Scientist: The target is a KTSC domain-containing protein from a Betaproteobacteria bacterium: MQQKRFSSGAIRTASYKAAEQELELTFNHGGMKLYRSVPAAVWERFCAAPNPASYWEDRIAEEYPERQLAAASKSGARAKLDSLFGAPEDANHKA

The starting binder is a nanobody: EVQLVESGGGLVQPGGSLRLSCAASGFTFSSYTHAWFRQAPGKEREFVAESTRRGTLVYGASVVGRFTMSRDDSKNTVYLQMNSLRAEDTAVYYCAAALGLGGGDNYDYWGQGTLVTVSS

Computed backbone of the complex, before any changes:
């Protein structure tokens, strides 16, 4: 797993799992986003970008699927509700 | 038909400057990510620079601080201004374009390249 901390801008940290092609961003205002299917070349350019937040908006946020678990179930409550009602949101990992 | 045509390559002395152009046709220029790559003889293709469709710029580590990419939407043209040239910058330079559909480093269209030779 590769990590980068940003000294300024909207993004506080980024973590990348090359084997899973998953990119996790944490933001200075709070909140977290997880993106799937992010190629290593895109991660490398994101890390090298003079303005990483702009690069994220242009090449990542609209091009790669965002995993909704962190946004939709900011706590375990959403996952627990899905388990109780059998809703498929966490089951999207299985489908 | 999509076409990308590079121009501006040539022979230049170390420390010199050169400006490459890439004229694009056959697609909505402003909707694409544009990039420059280069390939020296016997080496793998190397990323040089990228401009996202909204104009965010990224450079390869070997050229950052020396090269500047820009675009002119009215002329459907991207540029690469190369300053402080070194012998290791000798390569065929290619421009490329992609719609940005999550394909990573898979650019949809490539030019045929323009040769840059940096030699004293």
């Amino acid at each position: 797993m590769q990590q980068k901390r940003f000294s300024s801008g909207a993004i506080r940290t980024a973590s990348y799992k090359a084997a899973e092609q998953e990119l996790e961003l944490t933001f200075n205002h709070g909140g977290m986003k997880l993106y799937r299917s992010v190629p290593a070349a895109v991660w490398e350019r994101f890390c090298a970008a003079p303005n990483p937040a702009s690069y994220w908006e242009d090449r990542i946020a609209e091009e790669y699927p965002e995993r909704q678990l962190a946004a939709a179930s900011k706590s375990g409550a959403r996952a627990k509700l899905d388990s109780l009602f059998g809703a498929p949101e966490d089951a999207n990992h299985k489908a | 038909e999509v076409q990308l045509v590079e121009s501006g390559g040539g022979l230049v002395q170390p420390g010199g400057s050169l400006r490459l152009s890439c004229a694009a046709s056959g697609f909505t220029f402003s909707s694409y990510t544009h990039a420059w790559f280069r390939q020296a003889p016997g080496k793998e293709r190397e990323f040089v620079a990228e401009s996202t469709r909204r104009g965010t710029l990224v450079y390869g580590a070997s050229v950052v601080g020396r090269f500047t990419m820009s675009r002119d939407d009215s002329k459907n043209t991207v540029y690469l201004q190369m300053n402080s040239l070194r012998a290791e910058d000798t390569a065929v330079y290619y421009c490329a374009a992609a719609l940005g559909l999550g394909g990573g480093d898979n650019y949809d269209y490539w030019g045929q390249g323009t040769l840059v030779t940096v030699s004293s």

How does it sit, numbering each chain sequentially?

Colleague: Mainly through CDR2, against the target's helices. Binder Glu50 forms salt bridges with target Arg45 and Arg59, while Arg53 pairs with target Glu62 and Arg54 with target Asp58. Binder Thr52 and Thr56 hydrogen-bond to Asp58 and, with Val58, surround target Tyr55. Framework Phe47 and CDR3's Asp105 also meet Arg45. All structures and outcomes here are model predictions, untested by experiment.

Scientist: Is binding better after Thr56His/Leu101Val in the binder?

Colleague: No, it's predicted to be far worse, with no reliable pose. Thr56 lies against target Ser54 and Tyr55 and bonds to Asp58, whereas Leu101 only grazes target Glu63. Losing the threonine is the likelier cause, though neither substitution is isolated.

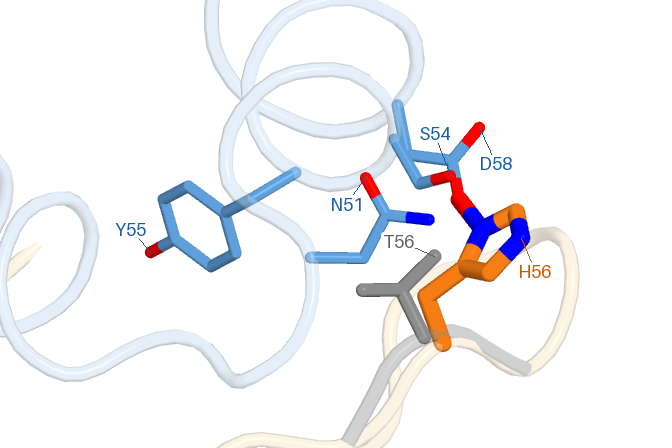
Thr56His beside target Ser54, Tyr55 and Asp58, with the old side chain gray, the new one orange and target residues blue. These views use one predicted model apiece and draw its polar contacts as dashes; the text follows the consensus of the predictions, so the two can differ.

Scientist: Does Tyr59Val/Gly102Asp tend to improve or spoil binding?

Colleague: It's predicted to spoil it. Binder Tyr59 brushes target Ala48, and Gly102 brushes Glu63 and Tyr64; neither replacement keeps a stable contact. Aspartate near Glu63 may be repelled.

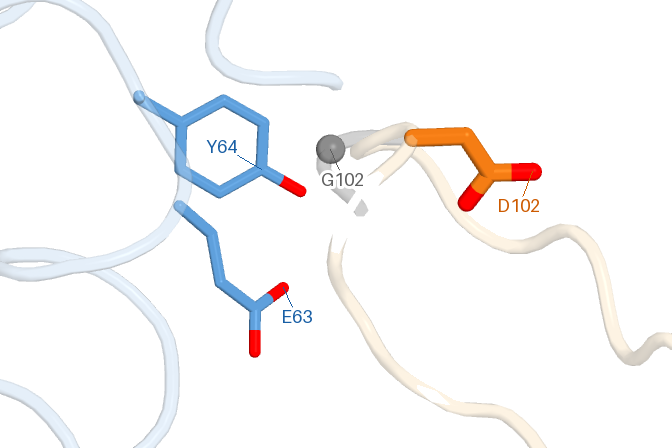
Gly102Asp with target Glu63 and Tyr64.

Scientist: Does Thr33Ser/Leu101Val/Gly104Asn favour binding or disfavour it?

Colleague: It strongly disfavours it in the model, which cannot place the binder reliably. Originally, Gly104's backbone bonds to target Arg59, while Thr33 and Leu101 skim Arg59 and Glu63, respectively. The blame can't be assigned.

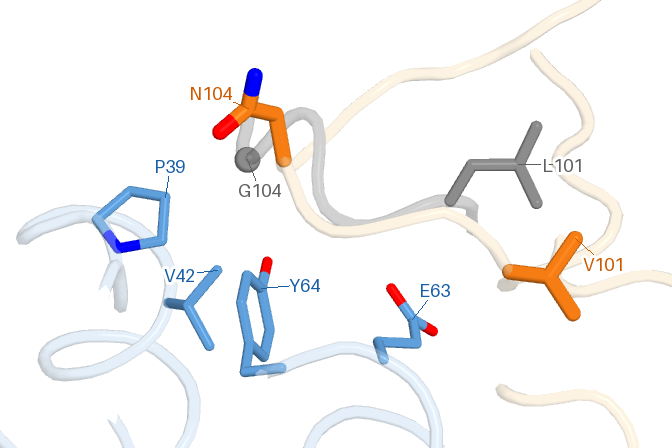
Gly104Asn and Leu101Val with target Pro39, Val42, Glu63 and Tyr64.

Scientist: Would switching to Thr56Tyr/Leu57Val/Gly102Asp improve on the starting design?

Colleague: No, a large predicted setback, without a dependable pose. Binder Leu57 only grazes target Pro50, but replacing Thr56 removes the small hydroxyl side chain that bonds to Asp58. Asp102 could add repulsion from Glu63.

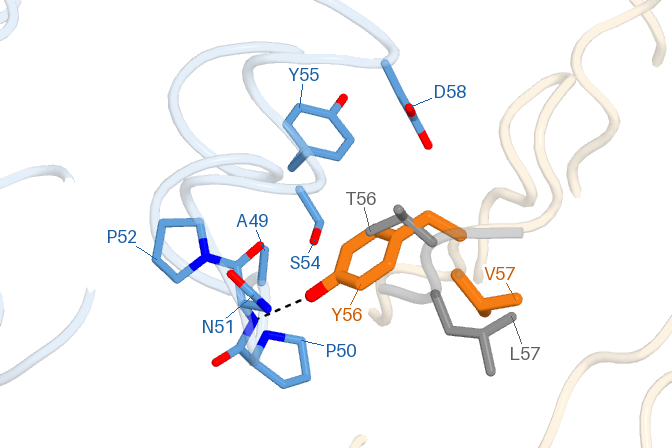
Thr56Tyr and Leu57Val with target Pro50, Ser54, Tyr55 and Asp58.

Scientist: Where does Arg53Lys/Gly104Asn fall: stronger binder, weaker binder or no change?

Colleague: Stronger, as predicted, making it the best design so far and the basis for further substitutions. Lys53 keeps the positive charge and the salt bridge to target Glu62. Asn104 loses glycine's backbone bond to Arg59 with no lasting replacement, so these contacts don't explain the gain.

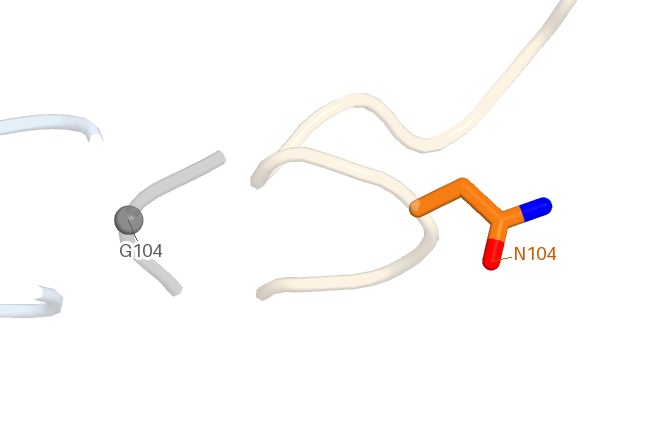
Gly104Asn, with the old binder overlaid on the new pose and no target residue close enough to draw.

Scientist: Would it bind better or worse after Thr33Ser?

Colleague: Worse, the model says. In the best design so far, CDR1's Thr33 rests against target Arg59. Serine only skims Arg59 and Glu63, suggesting that threonine's methyl group supplies useful packing.

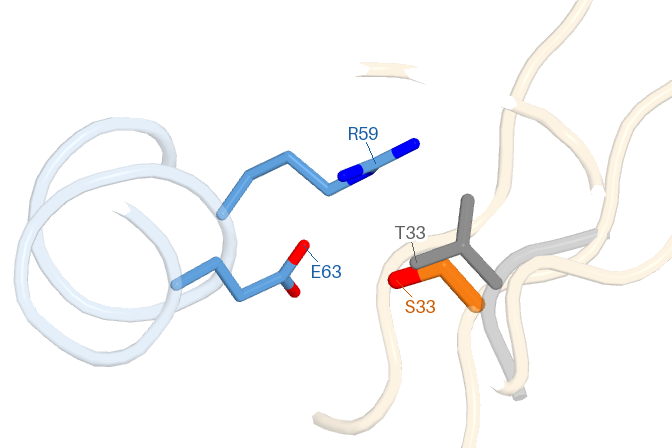
Thr33Ser with target Arg59 and Glu63.

Scientist: Is binding better after Thr33Arg/Thr56Tyr/Tyr59Ile?

Colleague: No, it's predicted to be worse. Arg33 gains a salt bridge to target Glu63 but brings positive charge beside Arg59. Tyr56 spreads over the target's Ala49–Asn51 loop, trading the Asp58 hydrogen bond for one to Asn51's backbone, and Ile59 loses touch with Ala48. Binder Gly103 gains a backbone bond to Glu63, but Glu50 loses Tyr55 and Thr52 leaves Arg59. The new contacts apparently don't compensate for the disturbed centre.

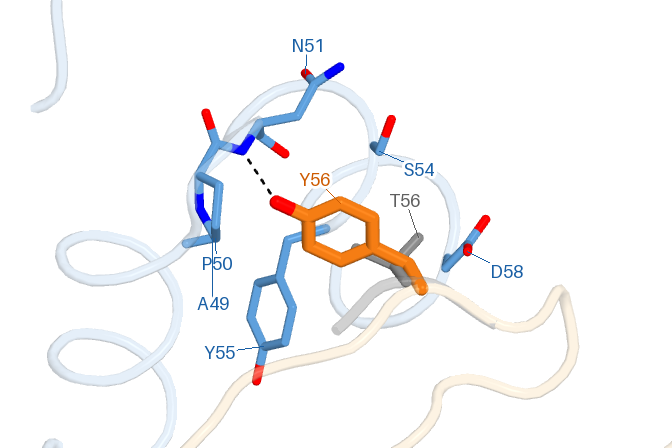
Thr56Tyr with target Ala49, Pro50, Asn51, Tyr55 and Asp58.

Scientist: Does Thr52Asn/Gly100Pro/Tyr107Val improve or spoil binding?

Colleague: It spoils it badly in the prediction, leaving no trustworthy pose. Binder Thr52 nestles among target Tyr55, Asp58 and Arg59, while Gly100 only grazes Glu63, and Tyr107 grazes Arg45 and Arg59. Thr52 has most to lose, though proline could also distort CDR3.

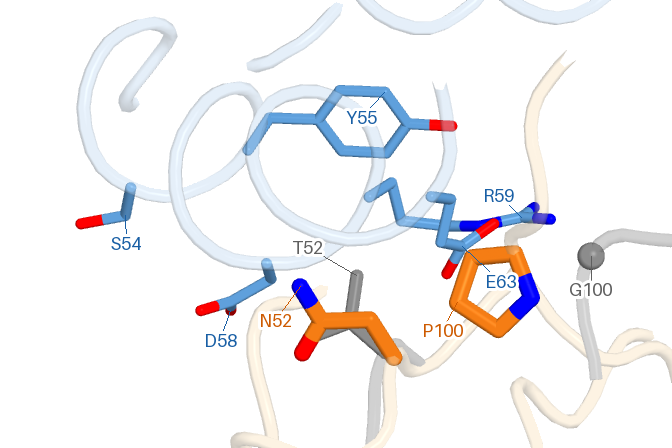
Thr52Asn and Gly100Pro overlaid on the earlier pose, with target Tyr55, Asp58, Arg59 and Glu63.

Scientist: Does Thr52Asp/Val58Tyr favour binding or disfavour it?

Colleague: It's expected to disfavour it heavily, and no credible pose emerges. Asp52 would put negative charge against target Asp58. Binder Val58 fits among target Arg45, Ala48, Ala49 and Tyr55, where tyrosine may be too bulky.

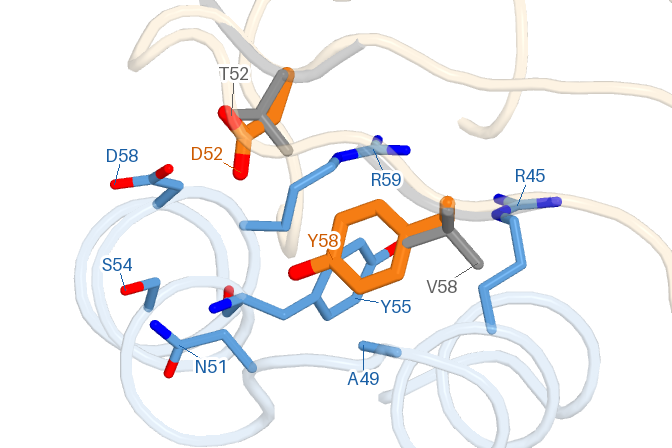
Val58Tyr and Thr52Asp overlaid on the earlier pose, with target Arg45, Ala49, Tyr55 and Asp58.

Scientist: Would Thr52Gln/Asn106Ser improve on the best design so far?

Colleague: No, a major computed setback, with the placement uncertain. Binder Asn106 has no stable contact to lose, so suspicion falls on position 52. Glutamine can hydrogen-bond, but may be too long for threonine's place beside target Asp58.

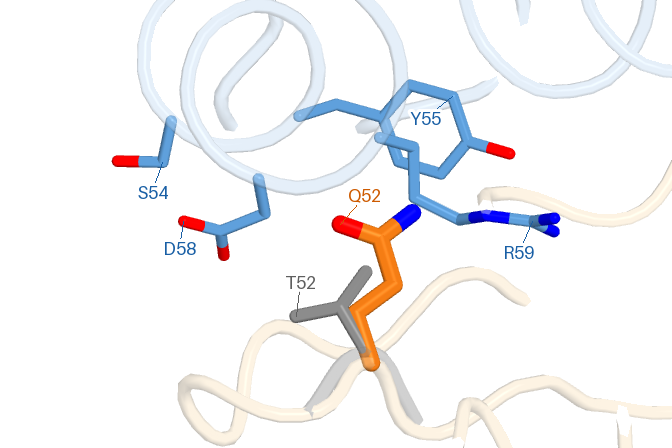
Thr52Gln overlaid on the earlier pose, with target Tyr55, Asp58 and Arg59.

Scientist: Is Arg54Glu/Gly100Glu stronger, weaker or unchanged?

Colleague: Much weaker by prediction, with no settled pose. Binder Arg54 now forms salt bridges with both target Asp58 and Glu62, and Gly100 lies near Glu63. Both glutamates would face an acidic surface, making repulsion a plausible cause.

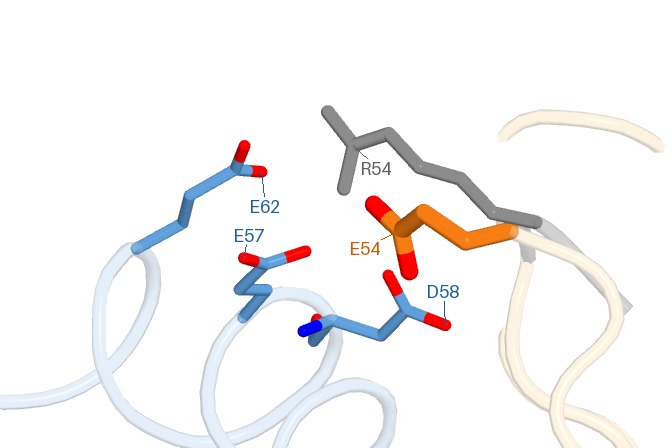
Arg54Glu overlaid on the earlier pose, with target Glu57, Asp58 and Glu62.

Scientist: Would it bind better or worse after Asn106Gly?

Colleague: Worse, in the model. Glycine gains a backbone bond to target Arg59 where asparagine had no stable contact, and binder Asp105 gains packing against Ala41. Those additions don't explain the decline; extra loop flexibility might.

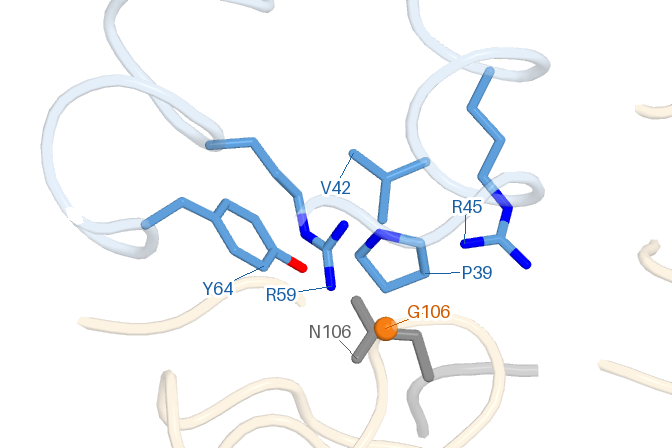
Asn106Gly with target Val42, Arg45, Arg59 and Tyr64.

Scientist: Is binding better after Ala98Thr?

Colleague: Better, yes, in the prediction, and this becomes the best design so far. Binder Ala98 grazes target Arg59, while threonine has no consistent target contact. Any benefit may be indirect, perhaps through supporting CDR3.

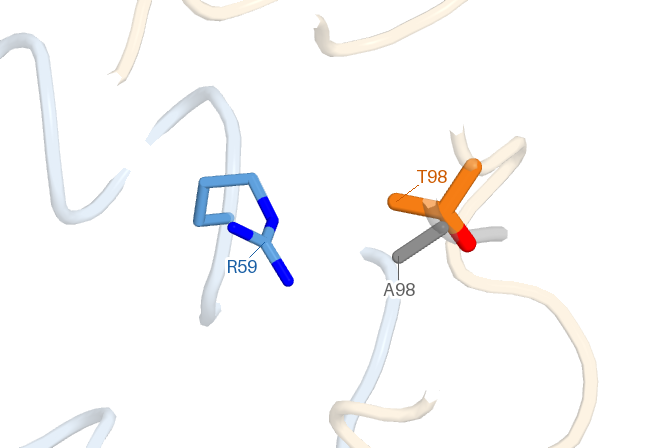
Ala98Thr with target Arg59.

Scientist: Does Leu101Val/Asp105Val/Asn106Gly improve or spoil binding?

Colleague: It's predicted to improve it, so all three carry forward. Where Leu101 had no stable contact, Val101 lies against target Glu63 and Tyr64 and makes backbone bonds to Arg59 and Glu63. Asp105's salt bridges to Arg45 and Arg59 and its packing against Pro39 and Val42 go, as does binder Asn104's backbone bond to Tyr64. Instead, Val105's backbone bonds to Arg45, and Gly106's to Arg59. CDR3 seems to reseat as a unit. Asn106Gly fared worse alone, and Leu101Val appeared in poorer designs, so context evidently matters.

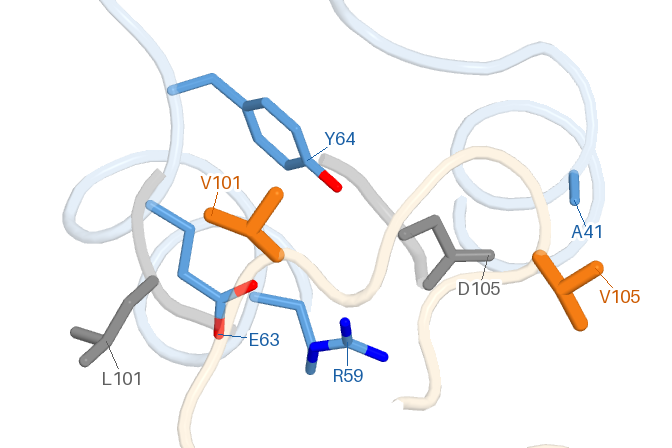
Asp105Val and Leu101Val, with the old binder overlaid on the new pose, near target Ala41, Arg59, Glu63 and Tyr64.

Scientist: Does Thr52Asn on its own favour binding or disfavour it?

Colleague: It sharply disfavours it in the model. The binder shifts pose, with Asn52 bonding to target Glu57 instead of sitting among Tyr55, Asp58 and Arg59. This isolates position 52: threonine's compact, branched shape probably matters alongside its hydrogen bond.

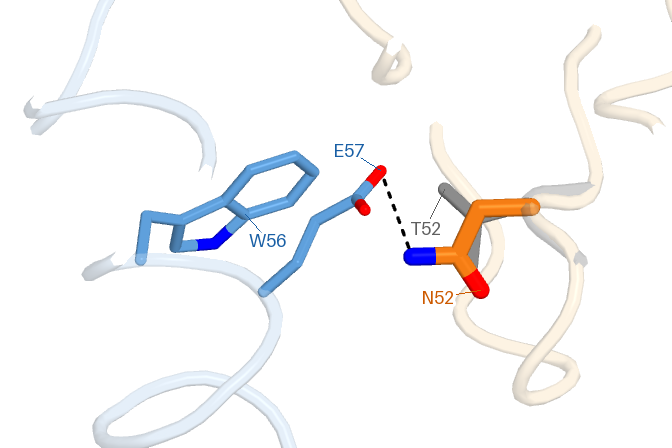
Thr52Asn, with the old binder overlaid on the new pose, near target Trp56 and Glu57.

Scientist: Would Thr52Asn/Val58Ile improve on the best design so far?

Colleague: No, a large predicted setback, in a different pose. Asn52 again bonds to target Glu57, and Ile58 leaves valine's site for target Phe27, His29, Gly31, Lys33 and Trp56. Since Thr52Asn alone displaces the binder, this says little about isoleucine.

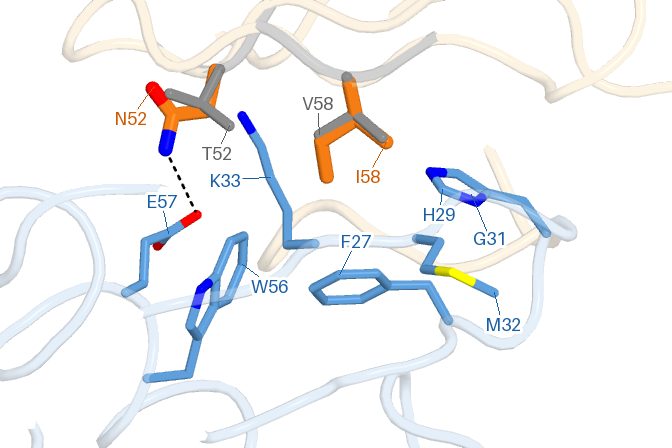
Val58Ile and Thr52Asn, with the old binder overlaid on the new pose, near target Phe27, His29, Trp56 and Glu57.

Scientist: Is Arg54Asn/Thr56Val/Asn104Phe stronger, weaker or unchanged?

Colleague: Far weaker, as modelled, with no reliable pose. Neutral Asn54 cannot form salt bridges with target Asp58 and Glu62, and Val56 has threonine's shape without the hydroxyl for Asp58. Asn104 only brushes target Gln21, Pro39 and Ala41, so the CDR2 losses are the likelier cause.

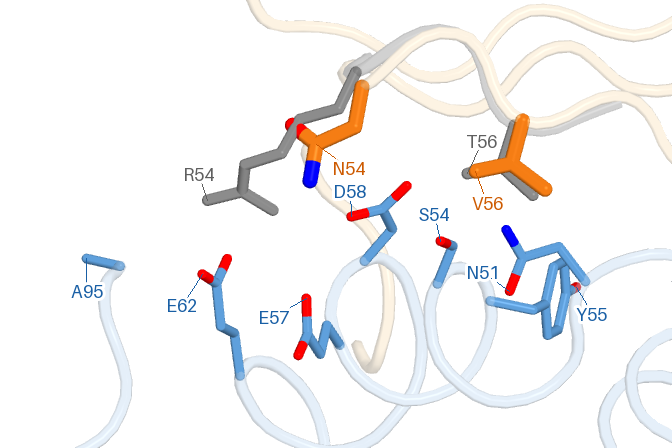
Arg54Asn and Thr56Val overlaid on the earlier pose, with target Ser54, Tyr55, Asp58 and Glu62.

Scientist: Which design is best overall?

Colleague: The one carrying Arg53Lys/Ala98Thr/Leu101Val/Gly104Asn/Asp105Val/Asn106Gly, predicted to bind far better than the start, with a confidently modelled interface: EVQLVESGGGLVQPGGSLRLSCAASGFTFSSYTHAWFRQAPGKEREFVAESTKRGTLVYGASVVGRFTMSRDDSKNTVYLQMNSLRAEDTAVYYCAATLGVGGNVGYDYWGQGTLVTVSS

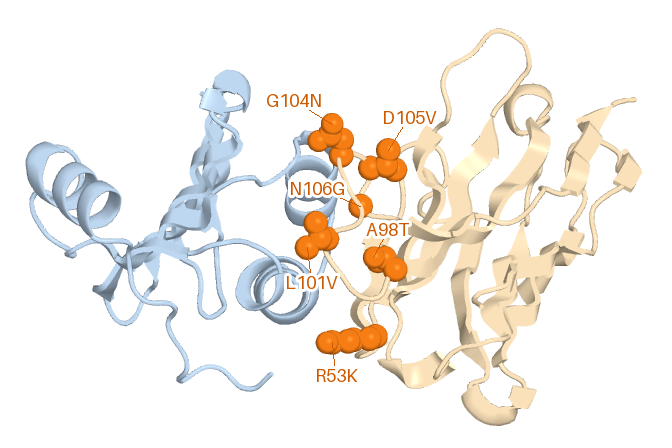
The final complex, with the target pale blue, the binder pale orange and side chains that differ from the start as orange spheres.

Scientist: What does this target want from a binder?

Colleague: The predictions favour a closely fitting CDR2: small, hydroxyl-bearing Thr52 and Thr56 for target Asp58, and compact, hydrophobic Val58 beside target Tyr55. They favour complementary charges, with binder Glu50 facing Arg45 and Arg59, and Lys53 and Arg54 facing the acidic patch of Asp58 and Glu62. Binder Thr33 and Phe47 add packing against the target's arginines, while Val101, Val105 and Gly106 together offer backbone bonds to Arg45, Arg59 and Glu63.

Above all, they argue against replacing Thr52. They also discourage trimming Thr33 and, less certainly because those substitutions came in groups, replacing Thr56, putting a bulky ring at binder position 58, or placing acidic side chains near target Asp58, Glu62 and Glu63.